# Mutating a minibinder against a Legionella pentapeptide repeat protein

The target was a pentapeptide repeat-containing protein from Legionella, possibly a single domain of it. The binding site lay toward the C-terminal end of the sequence, where loops and short helical stretches presented hydrophobic side chains alongside polar groups.

Target sequence: ACQSPLLFITSNISHSSFYGLALADLMIENCKAHDVDFREANLNHACFMGSDLQNSLFMHTNLKHADFTDAVNYNIDIQHNTLTDARFSFPDVIALLNHLNIKINGWPNDFES

Starting binder, 66 residues: SNMTLAERYPEMTSREQLELVEEMIEKLEELKAKAGGASRENLADLIRIFREEKRIVERRIAEEAQ

In silico complex, binder last:
């Protein structure tokens, strides 16, 4: 079986859809990926490094071992997605708290935008 | 328009980042203690993610002290 990953590097893939696709090892590196539909996709080991994911949809998405290092603007609800062993980076990792309705004492409440 | 978290917090020191990530982990542990089933496992995953971030920040602090 062919295991060549689909590669998008330094590209604009905004408004694309990967809905329901099985695309392990998908690479979206340093891309503008606004309003992309990743719902229901199997993106095991996918790379999103350095990509701007503004308004992109993640619902029932398998993101096990995915890499979001230096990615920005993602909004992923951990209760509706699988994030086991996924990698993130500070400060954008704070966005994973958006759906948990918690307050951090002494912290400006900027991650609830 | 929307700003990234990095654009909103350009001046946060490594020590401030450590304090923040530690409080986030504490709050997540509190939530996990009350959760069951799939929610508990999802929170465990999130805590591991933040613990990795904590290790990275701690390393950065150690490097800055040299």
């Amino acid at each position: 079986a062919c295991q060549s990953p689909l590669l998008f590097i330094t590209s604009n893939i905004s408004h694309s859809s990967f809905y329901g696709l099985a695309l392990a090892d998908l690479m979206i590196e340093n891309c503008k990926a606004h309003d992309v539909d990743f719902r229901e996709a199997n993106l095991n080991h996918a790379c999103f490094m350095g990509s701007d994911l503004q308004n992109s949809l993640f619902m029932h998405t398998n993101l096990k071992h995915a890499d979001f290092t230096d990615a920005v603007n993602y909004n992923i609800d951990i209760q509706h997605n699988t994030l086991t062993d996924a990698r993130f980076s500070f400060p954008d990792v704070i966005a994973l708290l958006n759906h948990l309705n918690i307050k951090i004492n002494g912290w400006p409440n900027d991650f609830e935008s | 328009s929307n700003m990234t978290l990095a654009e909103r917090y350009p001046e946060m020191t490594s020590r401030e980042q450590l304090e923040l990530v530690e409080e986030m982990i504490e709050k997540l542990e509190e939530l996990k203690a009350k959760a069951g089933g799939a929610s508990r496992e999802n929170l465990a995953d999130l805590i591991r993610i933040f613990r990795e971030e904590k290790r990275i920040v701690e390393r950065r602090i150690a490097e800055e002290a040299q």

All structures and outcomes here were computed, and none was confirmed by experiment.

The starting binder used three helices. In helix 1, L5 and Y9 lay against target P91, I94 and W107, among others. In helix 2, L20, M24 and L28 covered target F90, I94, L97 and I104. Helix 3 set L46, I49 and F50 against target I78, F88, V93, L96 and L97, with hydrogen bonds from binder N42, D45 and E53 alongside. Every mutation was made in the binder, and each variant was compared with the baseline, meaning the best design up to that point.

## I49S

The binder was altered by I49S, and its predicted grip on the target loosened. I49 had rested against target F88, and the variant could not be placed reliably. Serine is short and polar, so it probably gave up that contact without reaching anything in exchange. The baseline stood.

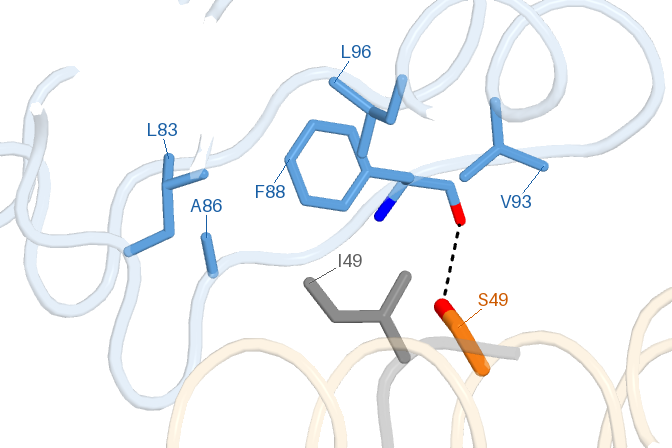
I49S is shown near target A86, F88 and V93, with the old side chain gray, the new one orange and target residues blue. Only one of the repeated predictions is pictured each time, with dashes for its possible hydrogen bonds; the text follows the consensus of the predictions, so the two can differ.

## L46E and F50D

With L46E and F50D, the binder was predicted to bind far less readily, and the pair was discarded. L46 had touched target I78 and L96, while F50 covered target V93 and L97. No dependable arrangement emerged for the variant. Burying carboxylates among hydrocarbon side chains strips away their water without supplying polar partners, a likely cause of the loss, although neither mutation was isolated.

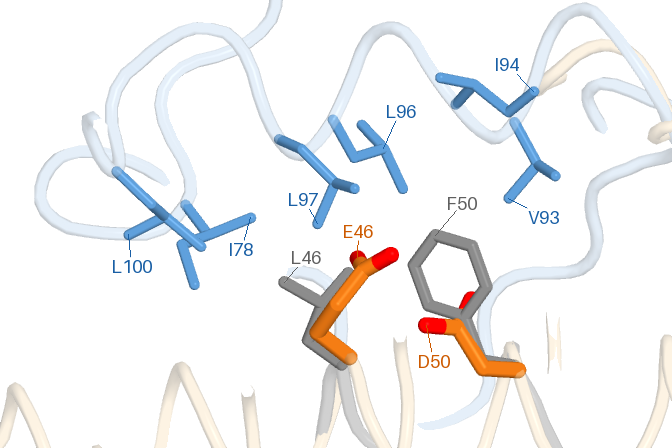
L46E and F50D are laid onto the earlier pose near target I78, V93, L96 and L97.

## L5D and K27M

The variant with L5D and K27M showed reduced binding in the prediction and was dropped. L5 had nestled against target P91, D92, I94 and F111, whereas K27 only grazed target I102, K103 and I104. The new contacts were uncertain. Aspartate may have sacrificed hydrophobic contact and repelled target D92, but K27M could also have contributed.

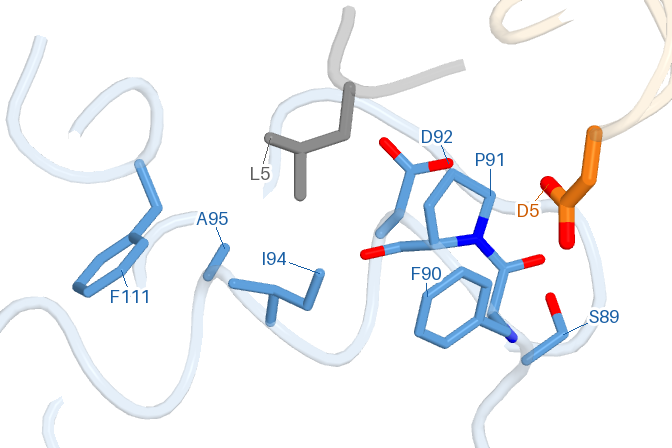
L5D is laid onto the earlier pose among target P91, D92, I94 and F111.

## E23F

Carrying E23F, the binder was expected to attach less firmly, so E23 stayed. This helix 2 glutamate had lain against target I104 and N105 and formed a hydrogen bond with the latter's backbone. A phenylalanine side chain cannot make that bond, which may explain the loss, though the variant's position was unresolved.

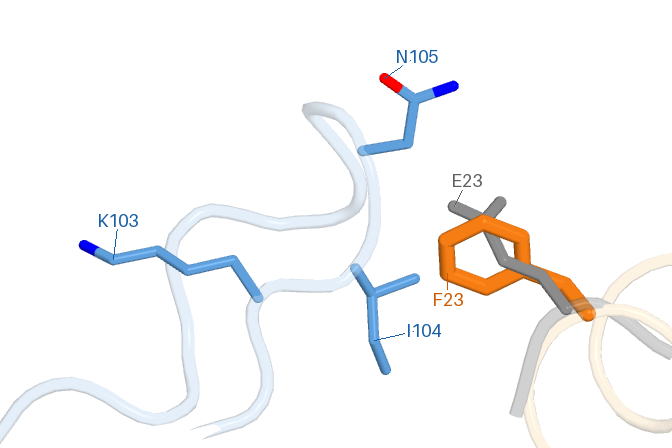
E23F is shown beside target K103, I104 and N105.

## M3E

Applied to the baseline, M3E was roughly neutral for computed binding and was not adopted. Methionine and glutamate alike merely brushed target N73 from the binder's N-terminal loop. In this pose, the position apparently had little contact to lose.

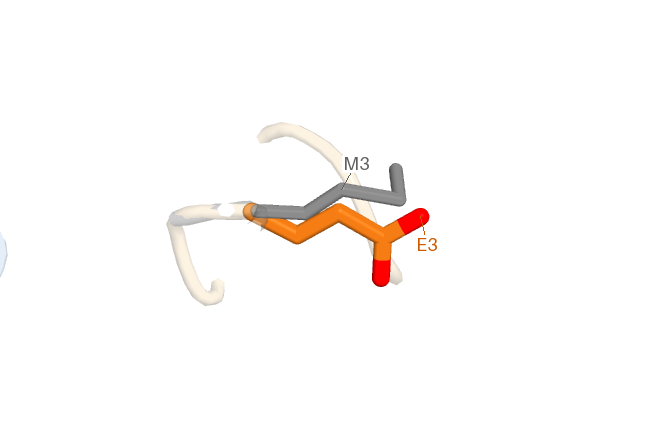
M3E is shown with no target residue near enough to draw.

## D45R

Under D45R, predicted affinity went down, and the baseline was retained. D45, in helix 3, had touched target T84 and hydrogen-bonded to it. The variant gave no trustworthy pose, but the much longer arginine may have fitted poorly where a compact polar group had been.

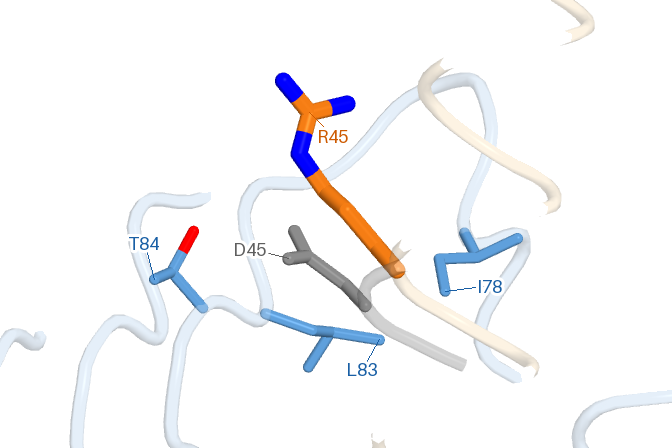
D45R is shown near target I78, L83 and T84.

## L20N and I49K

L20N and I49K together weakened the binder's modelled grip, and neither was kept. L20 had sat among target F90, I94 and W107, and I49 against target F88. Where their replacements lay could not be established. A polar asparagine plausibly suited that hydrophobic patch poorly, but its effect could not be separated from that of the lysine.

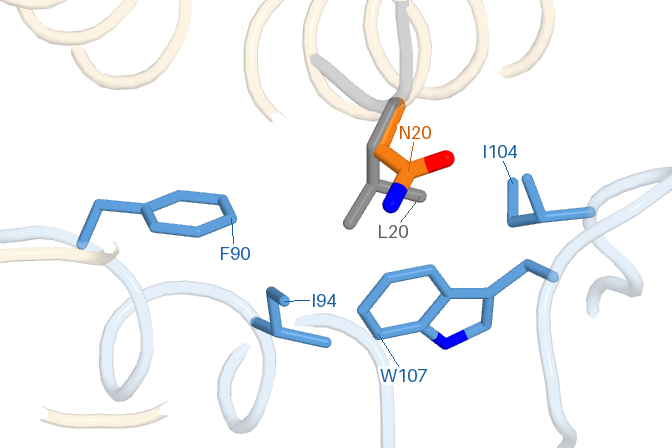
L20N is laid onto the earlier pose near target F90, I94, I104 and W107.

## K27R and L43I

Given K27R and L43I, the binder was predicted to bind much as before. R27 settled against target I104, which lysine had only skimmed. In helix 3, I43 lost the leucine's contact with target L100 and scarcely reached target I78. A gain may have offset a loss, or both may have been unimportant. The baseline did not change.

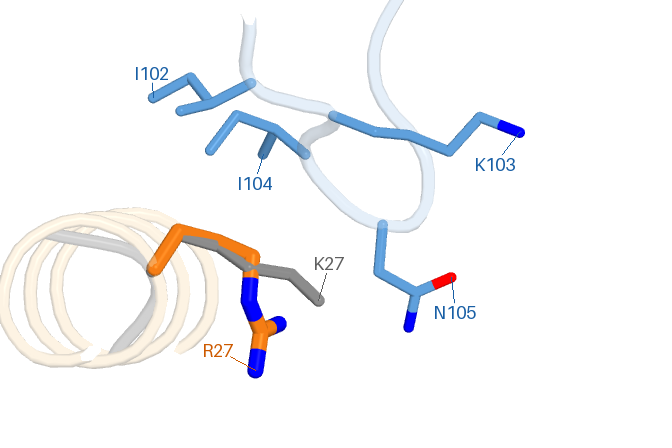
K27R is shown beside target I102, K103, I104 and N105.

## F50K

The F50K variant showed weaker computed binding and was set aside. It removed the ring that had covered target V93 and L97, and no reliable complex was obtained. As with the earlier pair containing F50D, the likely difficulty was a charge facing a nonpolar surface. Here a mutation at position 50 was enough by itself to do harm.

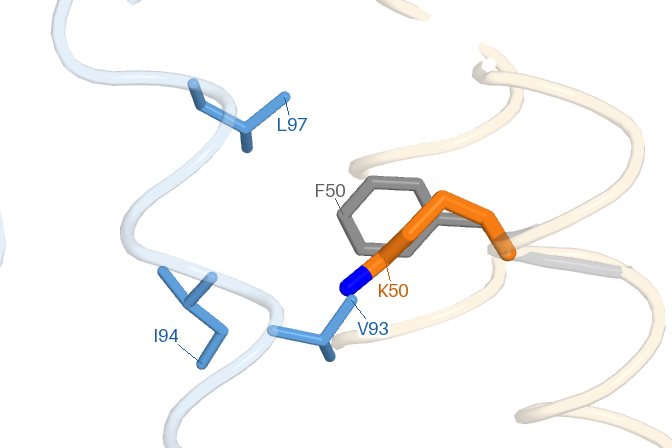
F50K is laid onto the earlier pose against target V93, I94 and L97.

## K27W

Carrying K27W, the binder was expected to attach far less firmly, and lysine remained. K27 had made only glancing contact with target I102, K103 and I104, so lost contacts hardly explained so large a drop. Since flexible arginine had been tolerated, the rigid, bulky indole may have crowded this target loop, although there was no dependable structure to confirm it.

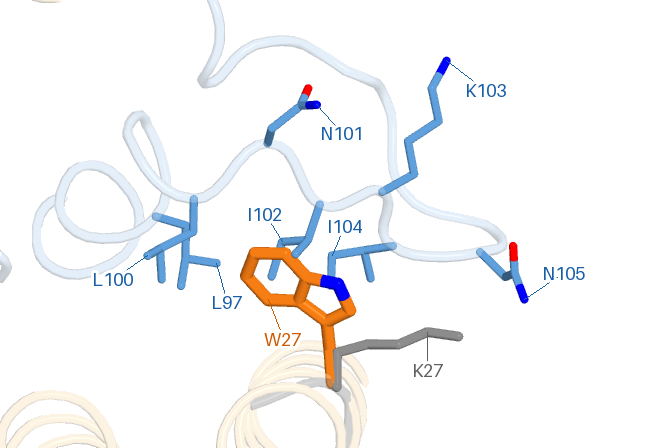
K27W is laid onto the earlier pose near target L97, I102, K103 and I104.

## M12Y and A38H

Applied together, M12Y and A38H favored predicted binding, and this variant became the baseline. In the loop after helix 1, M12 had contacted target F90 and W107, whereas Y12 lay against target W107 and P108. In helix 3, A38 had lacked a consistent partner, whereas H38 touched target T82 and hydrogen-bonded to the backbone of target N81.

The binder also shifted on the target. Binder N2 gained contact and a hydrogen bond with target S89, and the backbone of binder M3 bonded to that of target F90. Meanwhile, binder L5 left target I94, and binder Q17 and L20 left target F90. Aromatic rings pair well with tryptophan and proline, and histidine offers polar reach that alanine lacks, so either mutation or the shared rearrangement could have supplied the gain.

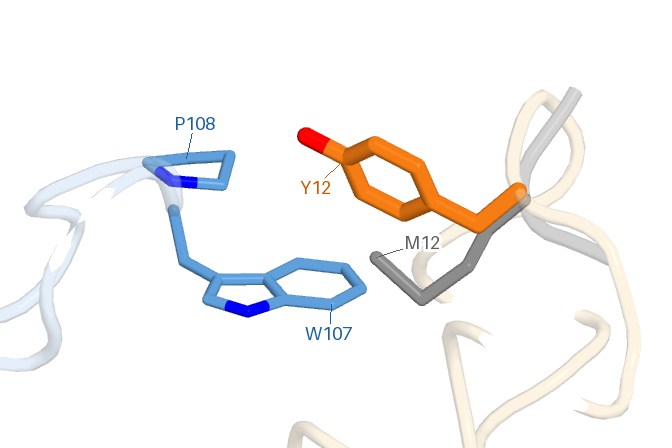
M12Y is shown beside target W107 and P108, with the old binder laid onto the new pose.

## N42F

Under N42F, computed affinity fell sharply, and the mutation was rejected. In the baseline, N42 of helix 3 was tucked against target I78 and L83 and hydrogen-bonded to the backbone of target I78, N81, L83 and T84. The variant's placement was uncertain. A small amide can both donate and accept hydrogen bonds, so a phenyl ring probably erased this network while adding bulk in a confined space.

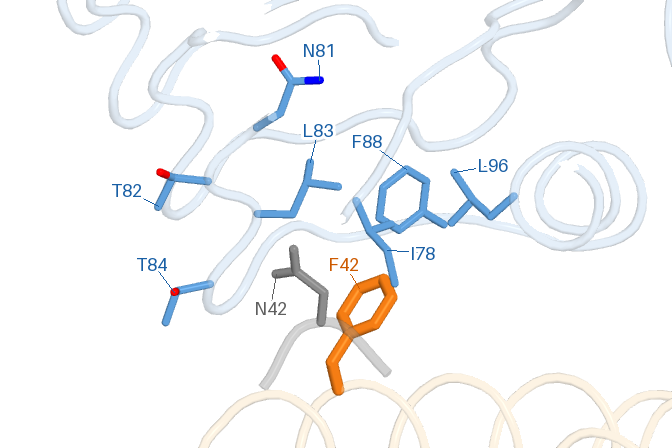
N42F is shown among target I78, N81, L83 and T84.

## D45T

The binder was altered by D45T, which tightened its predicted grip and was carried forward. In the shifted pose, D45 had bonded to the backbone of target D85 while lying near that residue's negative charge. T45 kept the hydrogen bond and rested against the same residue. Relief of repulsion was the likely benefit, and the earlier loss with arginine, albeit in another pose, suggested that compactness mattered too.

The gain came despite the loss of packing between binder N2 and target S89, and of hydrogen bonds from binder M3 to target F90 and from binder H38 to target N81.

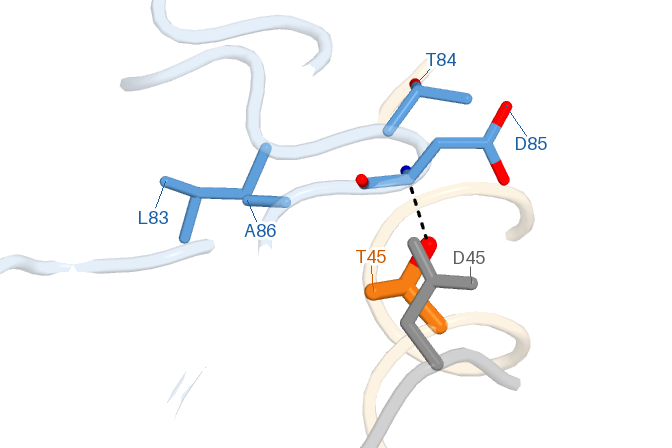
D45T is shown beside target L83, T84, D85 and A86.

## Y9F and L43M

With Y9F and L43M, the binder was modelled as binding less readily, so both were left behind. F9 preserved the tyrosine's contacts with target W107 and P108. M43 only grazed target I78 and L100, whereas L43 had sat squarely against target I78, and binder Y12 lost contact with target P108. Looser packing may have been responsible, but a role for the missing hydroxyl at position 9 could not be excluded.

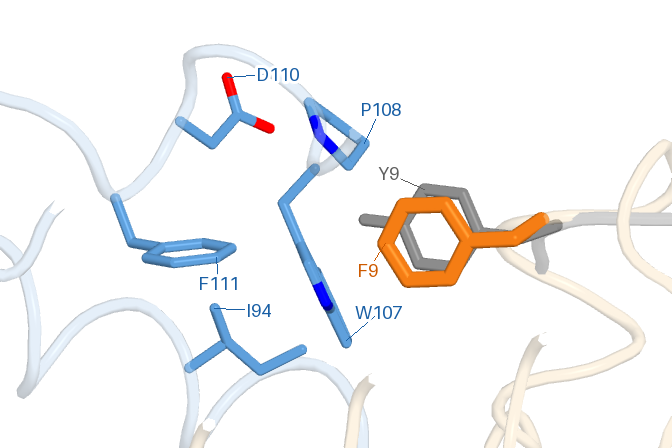
Y9F is shown near target W107, P108, D110 and F111.

## I49R

The I49R variant showed improved binding in the prediction and became the baseline. I49 had touched target F88 and F90. R49 still lay against target F90 and now hydrogen-bonded to the backbone of target F88. Elsewhere, binder E23 regained its contact and hydrogen bond with target N105, while binder Y12 lost target P108.

Arginine has a hydrocarbon stem for packing and a tip that donates hydrogen bonds, which may explain why it helped where short serine had not. Lysine had been tried only alongside L20N and in the earlier pose, so it offered no clean comparison.

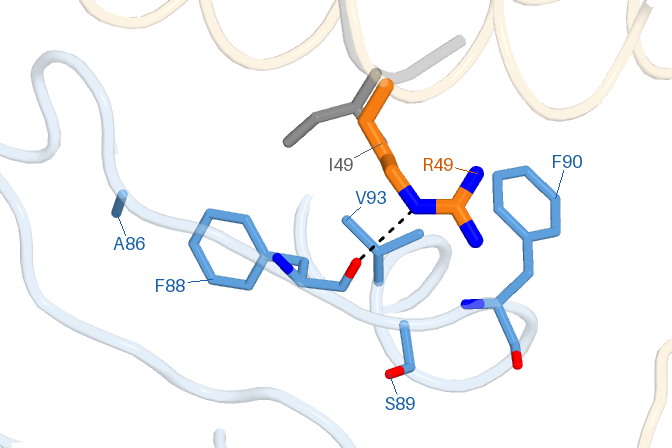
I49R is shown beside target F88, S89, F90 and V93.

## R8A and T13S

Carrying R8A and T13S, the binder was expected to attach more firmly, and both mutations were kept. In helix 1, R8 had by now only a faint contact with target P91, having formed a salt bridge with target D110 at the start. A8 fitted against target F111. Neither threonine nor serine at loop position 13 had a lasting target contact.

The pose moved again, bringing binder M3, A6 and Y9 against target F111, I94 and F90, respectively. Binder Y9 and M24 lost target W107, and binder E23 no longer packed against target N105. The small alanine may have let helix 1 settle differently on the hydrophobic surface, though T13S could have contributed through the loop.

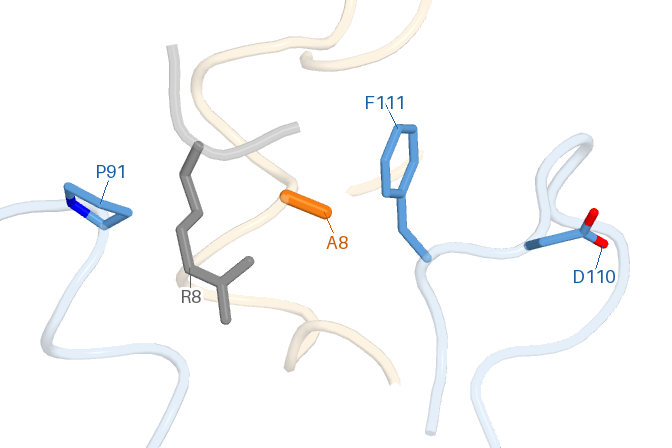
R8A is shown near target P91, D110 and F111.

## R51K and A62V

Applied to the baseline, R51K and A62V left computed binding about the same and were not retained. Neither helix 3 position engaged the target consistently before or after mutation, which probably explained the tolerance.

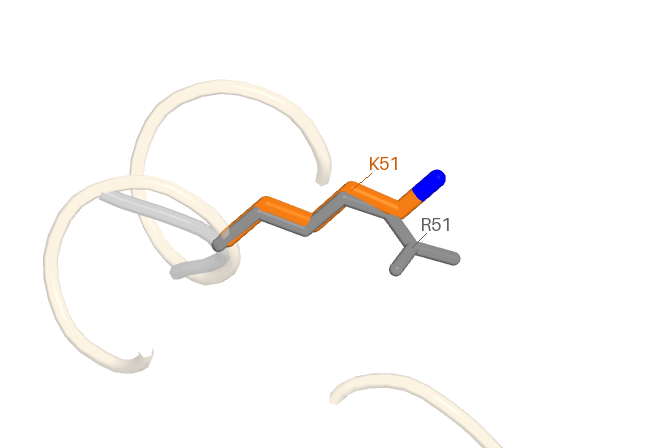
R51K is shown with no target residue within drawing distance.

## E41D

Under E41D, predicted affinity held roughly steady, and E41 stayed. The helix 3 glutamate had hydrogen-bonded to target T84, whereas the shorter aspartate simply touched it. Binder L5 replaced M3 against target F111, binder M24 lost target I104, and binder H38 lost a hydrogen bond to the backbone of target Q79. These interactions were apparently dispensable or compensated.

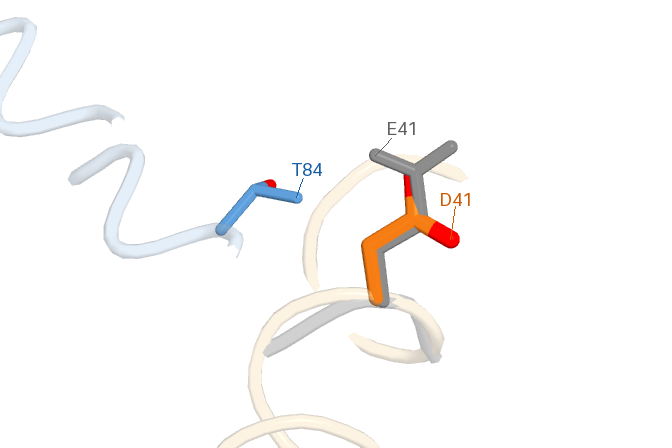
E41D is shown beside target T84.

## The resulting design

The best design combined R8A, M12Y, T13S, A38H, D45T and I49R. Its predicted binding was far better than that of the starting binder, and its interface was modelled with confidence.

Final sequence: SNMTLAEAYPEYSSREQLELVEEMIEKLEELKAKAGGHSRENLATLIRRFREEKRIVERRIAEEAQ

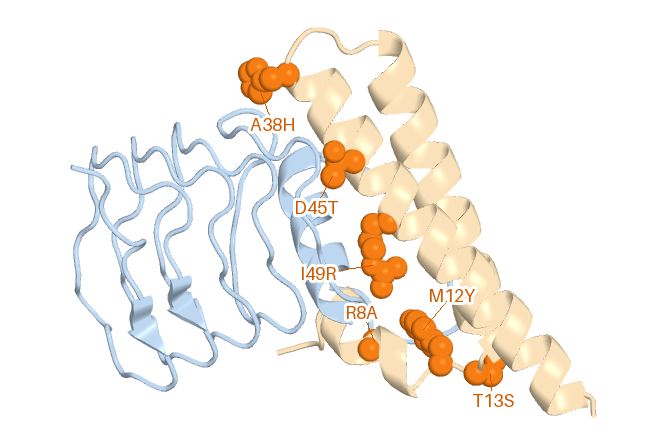
The whole final complex shows the target in pale blue, the binder in pale orange and the side chains that differ from the start as orange spheres.

## What this target wants from a binder

The predictions favored a hydrophobic center. Binder L20, M24, L46 and F50 covered a surface that included target I78, F90, V93, I94, L96, L97 and W107, and every variant with a polar or charged residue at binder position 20, 46 or 50 fared worse. Near target W107 and F111, a small A8 and an aromatic Y12 were favored on the binder, although each arrived with a second mutation.

Around that center, the predictions favored polar side chains able to reach the target's backbone. These were a small amide at binder position 42 for the target loop from I78 to T84, a compact neutral threonine at 45 beside target D85, arginine at 49 for target F88, and glutamate at 23 for target N105.

The choices to avoid, by the same predictions, were charges in the hydrophobic center, bulky aromatic rings at binder positions 23, 27 and 42, serine at 49, and either aspartate or arginine at 45. Because contacts changed when the binder shifted, each preference was best supported in the pose where it was tested.